The surface that the binder covered on its target, an HNH nuclease domain-containing protein, was a largely basic one, built from helical residues and the loops beside them. The sequence studied may be one domain of a longer protein. The binder was an antibody Fv, with each chain numbered sequentially from its first residue. All structures, and all gains, losses and neutral results described here, were computed and not measured, so whether any of these designs really binds is unknown.

Target sequence: MRKHTKIYIKYFDYIADDFIPCEICNSKAVDIHHIKSRGMGGSNKDKIENLMAVCRKCHINYGDKKKHLDWLQKVHNKKIKEQSTRI

Starting binder sequence: VH: QVQLQESGPGLVAPSQSLSITCTVSGFSLTNSFINWVRQPPGKGLEWLGMIESGRRNDYNSALKSRLSISKDNSKSQVFLKMNSLHTDDTARYYCAREGGPGHYYWGQGTTLTVSS VL: DIVLTQSPASLSASVGETVTITCRASGNVDDFLAWYQQKQGKSPQLLVYYASRLADGVPSRFSGSGSGTQYSLKINSLQPDDFGSYYCQHTFGYPYTFGGGTKLEIK

In the starting model, VL lay over the lysine-rich helical part of the target. VL D30 and D31 formed salt bridges with target K74, F32 packed against K74 and K78, and Y50 and R53 both rested on W71. In the third VL loop, F92 covered K78 and K81, Y94 lay against E82, and Y96 hydrogen-bonded to K78 and E82. VH took the loops and the far end of the site. Its E52 and D58 paired with target R86, R55 paired with D18, and F33 sat against P21 and N26. VH R56 hydrogen-bonded to Q83 and to the backbone of F12, although it also lay close to R86, which carries the same charge. Each mutant below was compared with the baseline, meaning the best design found up to that point.

The first mutant carried VL R53->Y, in the second VL loop. The computed comment attached to this substitution was that it seemed to help binding, and the mutant became the baseline. R53 had packed against target W71, whereas Y53 kept no lasting contact with the target. The contacts therefore did not account for the gain. One possible reason is charge, since the substitution removed a positive side chain from a surface rich in lysine.

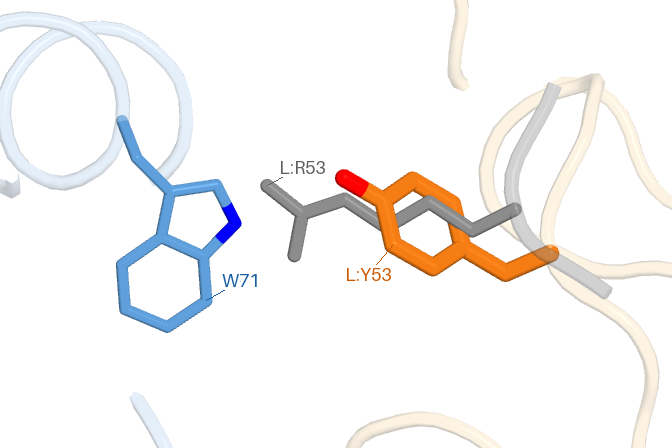
VL R53->Y beside target W71, with the old side chain in gray, the new one in orange and the target in blue. Dashes in these pictures mark polar contacts in a single prediction; the text follows the consensus of the predictions, so the two can differ.

The next mutant carried VH G54->N, in the second VH loop. Due to this substitution, the predicted interaction was severely undermined, and the baseline was kept. Neither G54 nor N54 held a lasting contact with the target. Elsewhere, VH N31 lost its packing against S27 and R56 lost its packing against Y14, while P101 gained a contact with I24. These shifts were too scattered to explain so large a loss.

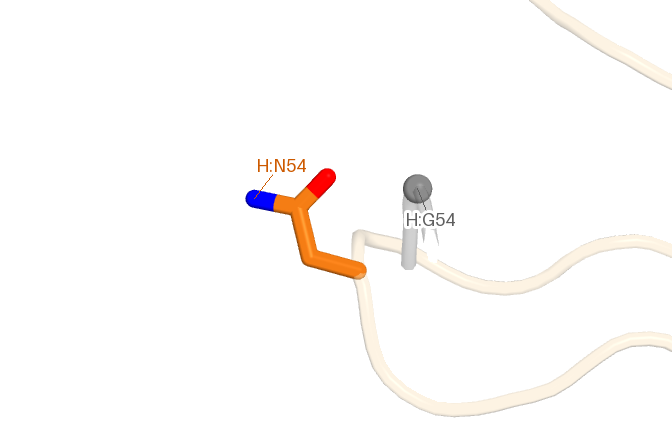
VH G54->N, with the old binder laid onto the new pose and no target residue close enough to be drawn.

VL G93->F placed a large aromatic ring in the third VL loop. With it, the predicted association of the binder with the target seemed to deteriorate sharply, and the substitution was dropped. G93 had made only slight contact with target K81, E82 and T85, whereas F93 packed against K81. The neighbouring Y94, however, lost its backbone hydrogen bond to T85 and its packing against R86. The added bulk probably disturbed contacts that the loop was already making.

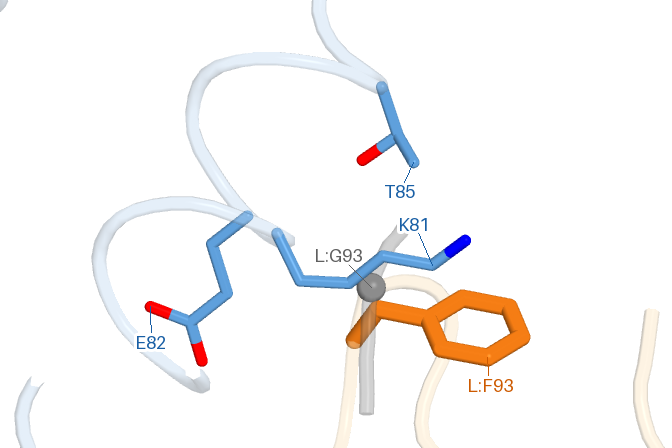
VL G93->F beside target K81, E82 and T85.

VL Y94->F removed only a hydroxyl group. The comment attached to it, again a prediction, was that it seemed to help binding, and this mutant became the new baseline. Y94 had packed against target E82, T85 and R86 and formed a backbone hydrogen bond to T85. F94 kept that bond and the packing against E82 and R86. The hydroxyl had made no recorded hydrogen bond to the target, so losing it probably cost little, and the more apolar ring may have suited the packing better.

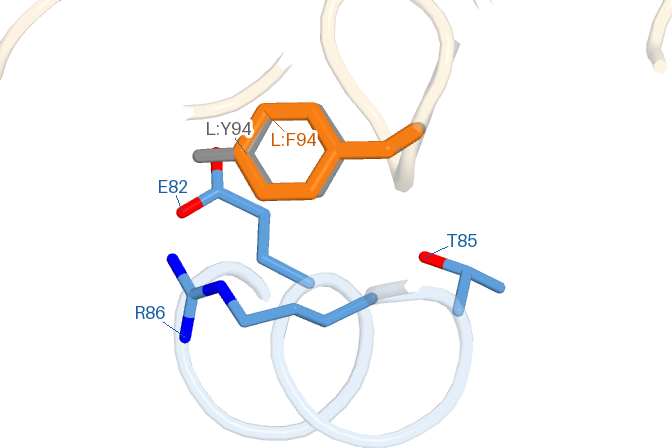
VL Y94->F beside target E82, T85 and R86.

VH E52->Q exchanged an acid for its neutral amide. Due to this substitution, the interaction was predicted to be undermined, and the baseline stood. E52 had formed a salt bridge with target R86, while Q52 made only slight contact with R86 and P21. The loss of the negative charge is the likely reason. VH R55 gained a salt bridge with D18 and P101 a contact with I24, but the hydrogen bond from S53 to the backbone of N26 was lost, as was the packing of VL F94 against R86.

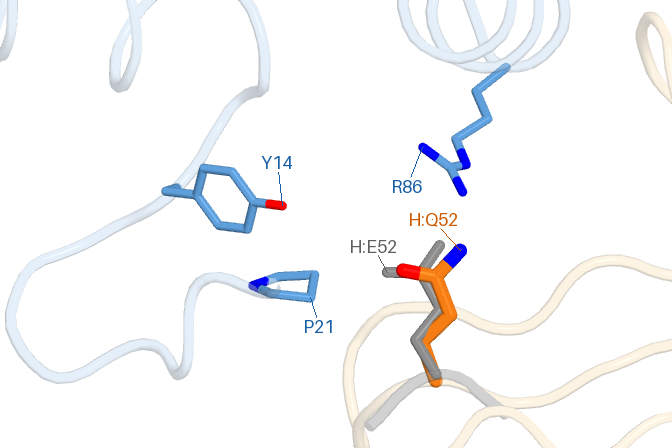
VH E52->Q beside target Y14, P21 and R86.

VL F92->T replaced an aromatic ring with a small polar side chain. With this substitution, the modelled association seemed to deteriorate greatly, and F92 was retained. The ring had packed against target K78 and K81, whereas T92 only grazed them, presumably because it was too small to cover the lysine side chains. VL F94 also lost its backbone hydrogen bond to T85 and its packing against R86, and VH S53 lost its bond to the backbone of N26. New contacts from VH N31 to F19 and from R55 to D18 did not make up for this.

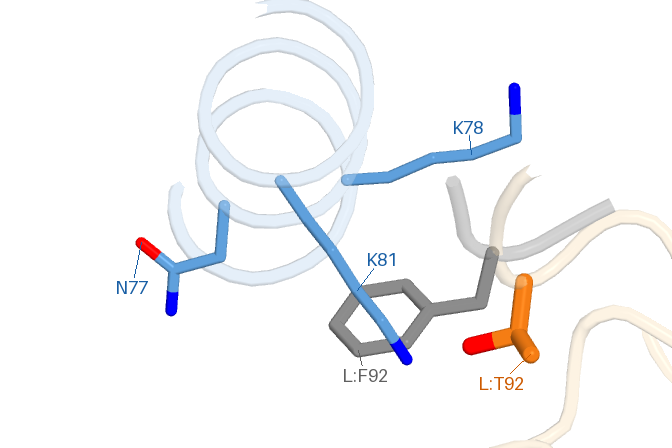
VL F92->T beside target N77, K78 and K81.

The triple mutant VH N31->D + G54->N + D58->Y followed. The computed comment attached to it was that it seemed to hurt binding badly, and none of the three was carried forward. In the baseline, N31 had packed against target S27, G54 had come only marginally close to F19, and D58 had formed a salt bridge with R86. The model did not place the mutant reliably, so its new contacts could not be read. Tyrosine could not have supplied the charge that D58 offered to R86, but the loss could not be divided among the three substitutions.

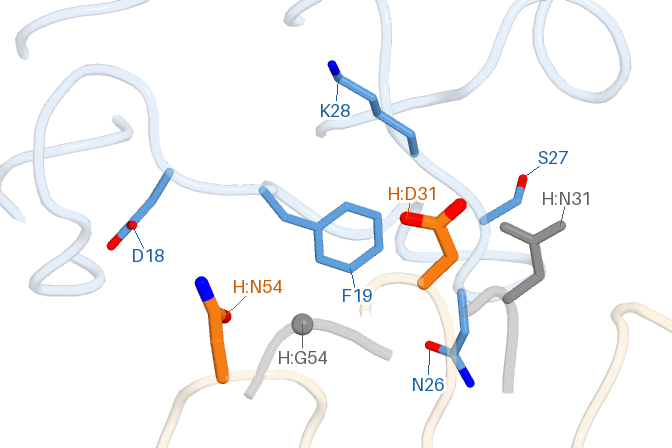
VH N31->D + G54->N beside target D18, F19, N26, S27 and K28.

VL D30->Y, in the first VL loop, was tested alone. Due to this substitution, the interaction was predicted to be undermined, and D30 stayed in the baseline. D30 had formed a salt bridge with target K74, and Y30 made only passing contact with that lysine. The missing negative charge probably mattered. VH R55 gained a salt bridge with D18 and a hydrogen bond to the backbone of D13, without rescuing the prediction.

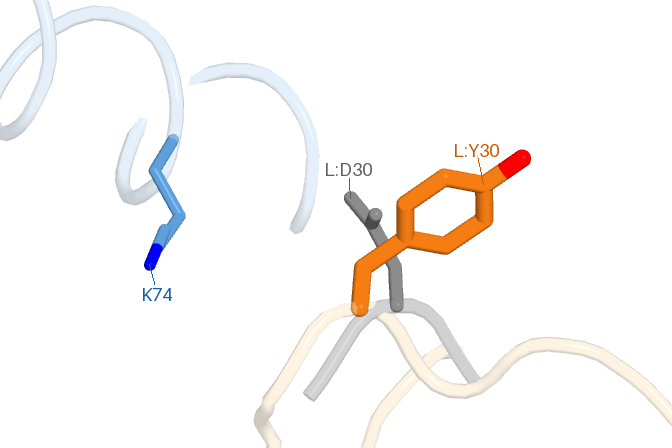
VL D30->Y beside target K74.

VH S53->Q lengthened a short polar side chain. With it, the association of the binder with the target was predicted to deteriorate strongly, and the baseline was unchanged. S53 had packed against target F19 and hydrogen-bonded to the backbone of N26. Q53 kept the packing but lost the hydrogen bond. The greater size of glutamine may have been poorly tolerated there.

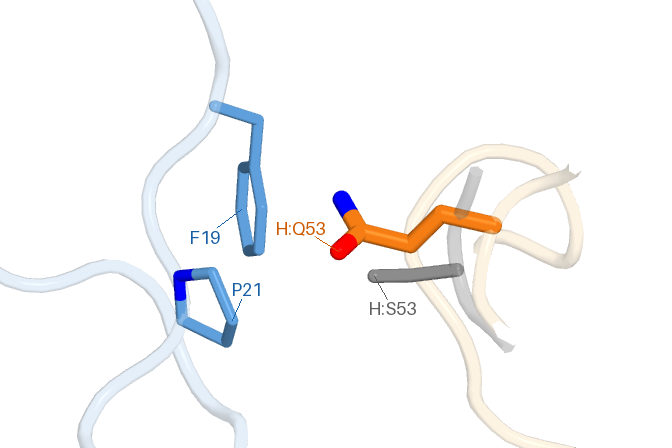
VH S53->Q beside target F19 and P21, with the old binder laid onto the new pose.

VL F92->Y kept the aromatic ring and added a hydroxyl group. The comment attached to this substitution was that it seemed, in the prediction, to hurt binding, and phenylalanine was kept. Both F92 and Y92 packed against target K78 and K81, so the contacts did not explain the loss. The deficit was nevertheless smaller than that predicted for threonine at the same position.

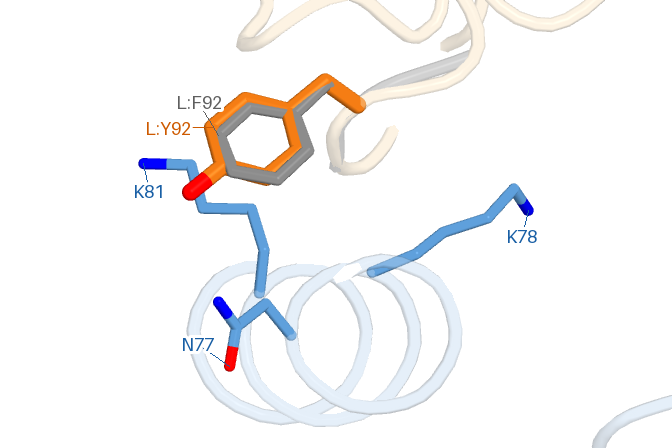
VL F92->Y beside target N77, K78 and K81.

VH G99->Y + VL D31->Y + VL F92->I altered three loops at once. Due to these substitutions, the predicted interaction was heavily undermined, and all three were set aside. D31 had formed a salt bridge with target K74 that Y31 did not replace, and I92 only skimmed K78, K81 and E82 where F92 had packed against the two lysines. VH Y99, like G99, made only slight contacts around C25 and N26. VH S53 also lost its contacts with F19 and N26. The loss of a charge and of an aromatic ring both fit the result, but the mutant did not separate them.

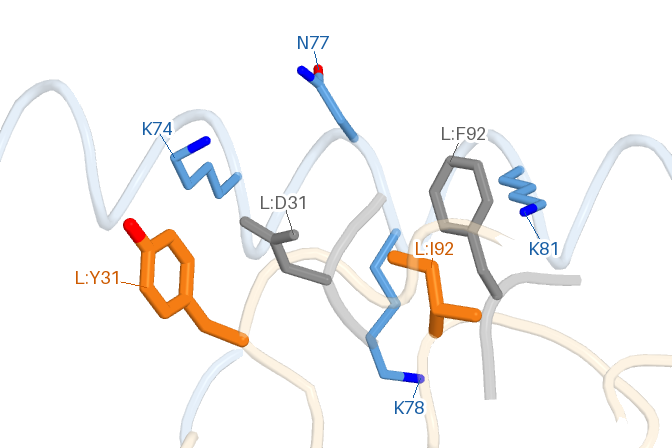
VL D31->Y + F92->I beside target K74, N77, K78 and K81.

VH T30->I + F33->W + R56->K kept the general character of two of its three side chains. With these substitutions, the computed association seemed to deteriorate markedly, and the baseline remained. I30 packed against target F19, which T30 had only brushed. W33 kept the contact of F33 with N26 but not the one with P21. K56 still hydrogen-bonded to the backbone of F12 and packed against Y14 and R86, but the bond from R56 to Q83 was gone. These modest changes did not show which substitution was responsible.

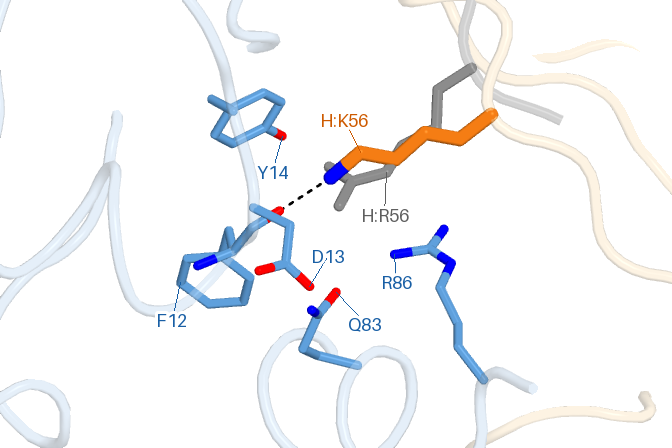
VH R56->K beside target F12, D13, Y14, Q83 and R86.

VL F94->G removed the ring at a position already varied. The comment attached to it was that it seemed to hurt binding severely, according to the prediction, and F94 was kept. F94 had packed against target E82 and R86 and formed a backbone hydrogen bond to T85. The mutant was not placed reliably by the model. Glycine has no side chain with which to replace the packing, which probably accounts for at least part of the loss.

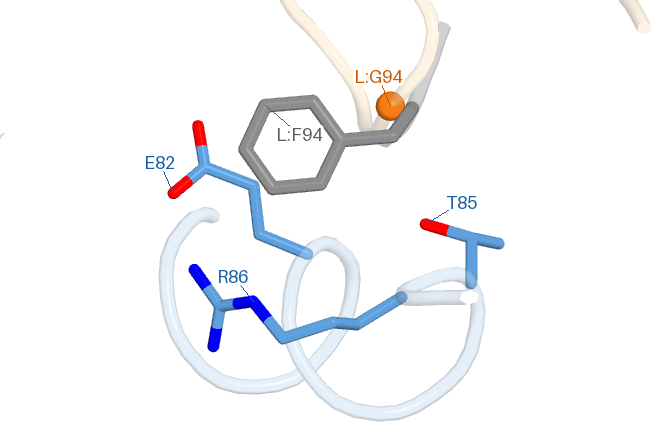
VL F94->G beside target E82, T85 and R86, with the mutant laid onto the earlier pose.

VH S32->N + VH E98->L + VL F92->T came next. Due to these substitutions, the interaction was predicted to be profoundly undermined, and the baseline was kept. S32 had made no lasting contact with the target, E98 had formed a backbone hydrogen bond to N26, and F92 had packed against K78 and K81. No dependable arrangement emerged for the mutant. F92->T alone had already been predicted to be very damaging, so the effects of N32 and L98 could not be judged.

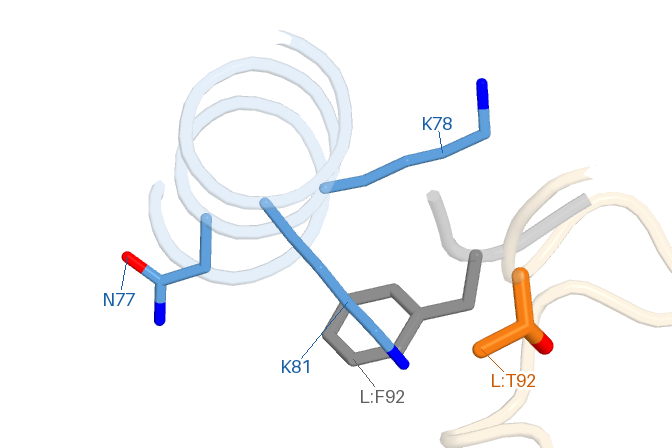
VL F92->T, from the triple mutant, beside target N77, K78 and K81.

VH T30->Q + VH G99->D + VL F32->L was another mixed mutant. With these substitutions, the predicted association seemed to deteriorate, and none was adopted. L32 packed against target V75 and K78, whereas F32 had covered K74 and K78. Q30 lost the slight contacts of T30, and D99 touched the target as lightly as G99 had. VH P101 gained packing against K78, but S53 lost its bond to the backbone of N26 and VL F94 its backbone bond to T85. The share of each substitution remained unknown.

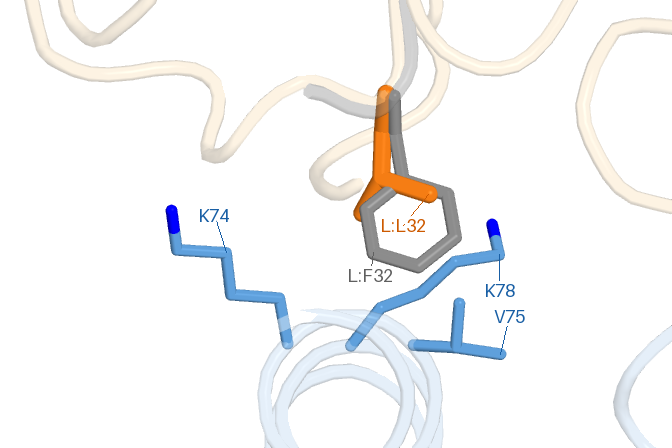
VL F32->L beside target K74, V75 and K78, with the old binder laid onto the new pose.

VH G54->N + VH G99->S + VL T91->S brought back a substitution seen before. The computed comment attached to the combination was that it seemed to help binding, and the mutant became the baseline. N54 now hydrogen-bonded to the backbone of target F19 and packed against F19 and P21. S99 held no lasting contact, and S91 kept the backbone hydrogen bond that T91 had made to K78. VH R56 gained a hydrogen bond to the backbone of D13, and P101 packed against V75 and K78. The polar N54 side chain may have contributed, yet G54->N alone had been predicted to be very damaging in an earlier baseline, so the gain belonged to the combination.

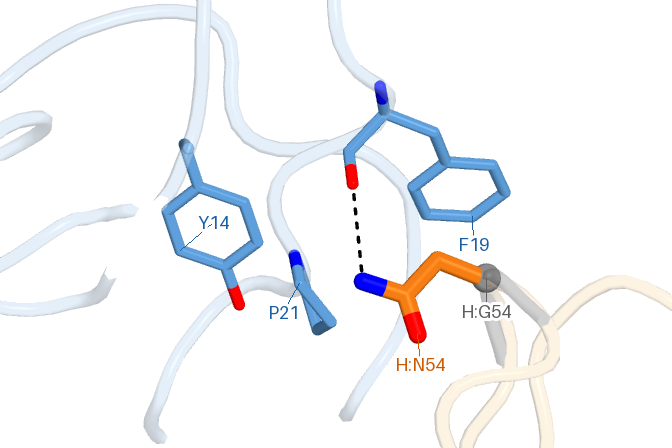
VH G54->N, from the triple mutant, beside target Y14, F19 and P21.

VH E98->D shortened an acidic side chain in the third VH loop. Due to this substitution, the interaction was predicted to be undermined, and E98 was retained. E98 had made only light contact with target N26 and K78, while D98 formed a backbone hydrogen bond to N26. Against that gain, P101 lost its packing against V75 and K78, and VL F92 its packing against N77. The charge was unchanged, so the shorter side chain may have shifted the loop.

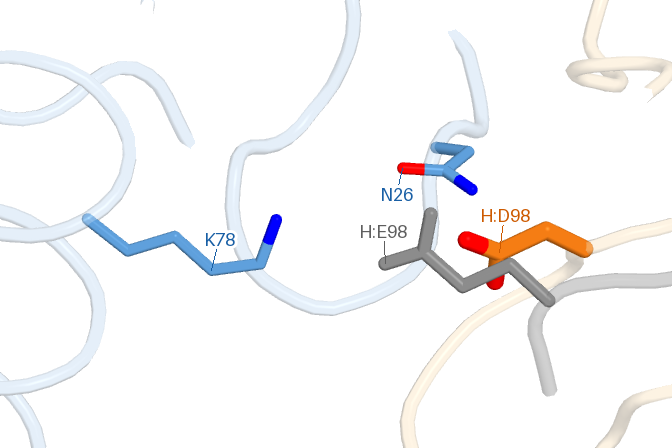
VH E98->D beside target N26 and K78.

VL G93->V placed a smaller apolar side chain where phenylalanine had been tried. With it, the association was predicted to deteriorate sharply, and glycine was kept. V93 packed against target K81, and F32 gained a contact with V75. In exchange, VL Y50 lost its packing against K74, F92 its packing against N77, and VH K64 its hydrogen bond to the backbone of I87. As with phenylalanine, the added bulk probably cost more than the new contact returned.

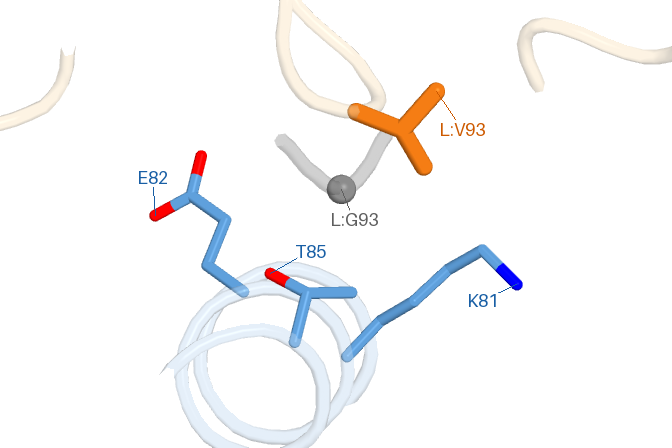
VL G93->V beside target K81, E82 and T85.

The best design overall was thus the mutant that joined VL R53->Y, Y94->F and T91->S with VH G54->N and G99->S. It was predicted to be far better than the starting design.

Final binder sequence: VH: QVQLQESGPGLVAPSQSLSITCTVSGFSLTNSFINWVRQPPGKGLEWLGMIESNRRNDYNSALKSRLSISKDNSKSQVFLKMNSLHTDDTARYYCARESGPGHYYWGQGTTLTVSS VL: DIVLTQSPASLSASVGETVTITCRASGNVDDFLAWYQQKQGKSPQLLVYYASYLADGVPSRFSGSGSGTQYSLKINSLQPDDFGSYYCQHSFGFPYTFGGGTKLEIK

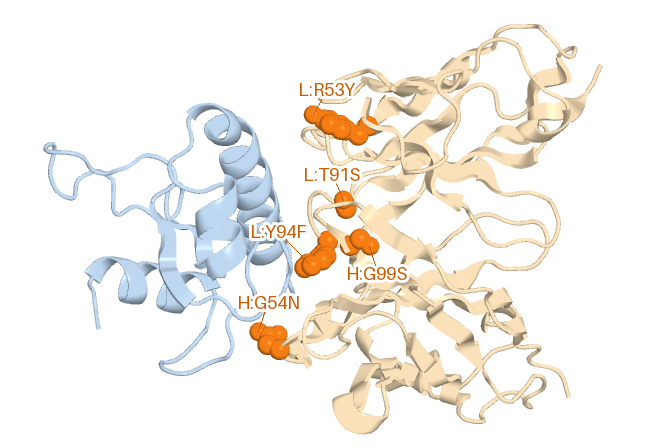
The whole final complex, with the target in pale blue, the binder in pale orange and the side chains that differ from the start as orange spheres.

Taken together, the predictions favored a binder that met this basic surface with acids and aromatic rings. Negative charge was favored at VL D30, facing target K74, and at VH E52, facing R86, since neutral replacements tested alone were predicted to weaken the interaction. VL D31 and VH D58 made similar salt bridges, but they were changed only in groups, so their importance is less certain. At VL 92 the predictions favored phenylalanine over the target's K78 and K81, with tyrosine worse and threonine far worse. At VL 94, beside E82 and R86, they favored phenylalanine over tyrosine and strongly disfavored glycine.

Small size mattered elsewhere. The predictions favored glycine at VL 93, where both bulky replacements were very damaging, and serine at VH 53, which could reach the backbone of N26. At VH 98, glutamate was favored over aspartate. Tyrosine was favored over arginine at VL 53, perhaps because another positive charge suits a lysine-rich surface poorly. Asparagine at VH 54 was favored only together with its companion substitutions. VH F33 and R56 and VL F32 made extensive contacts, but their replacements were tested only in groups, so keeping them is a cautious choice and not an established need. On these predictions, the changes to avoid are removing acids that face K74 or R86, shrinking the rings at VL 92 and 94, and adding bulk at VL 93.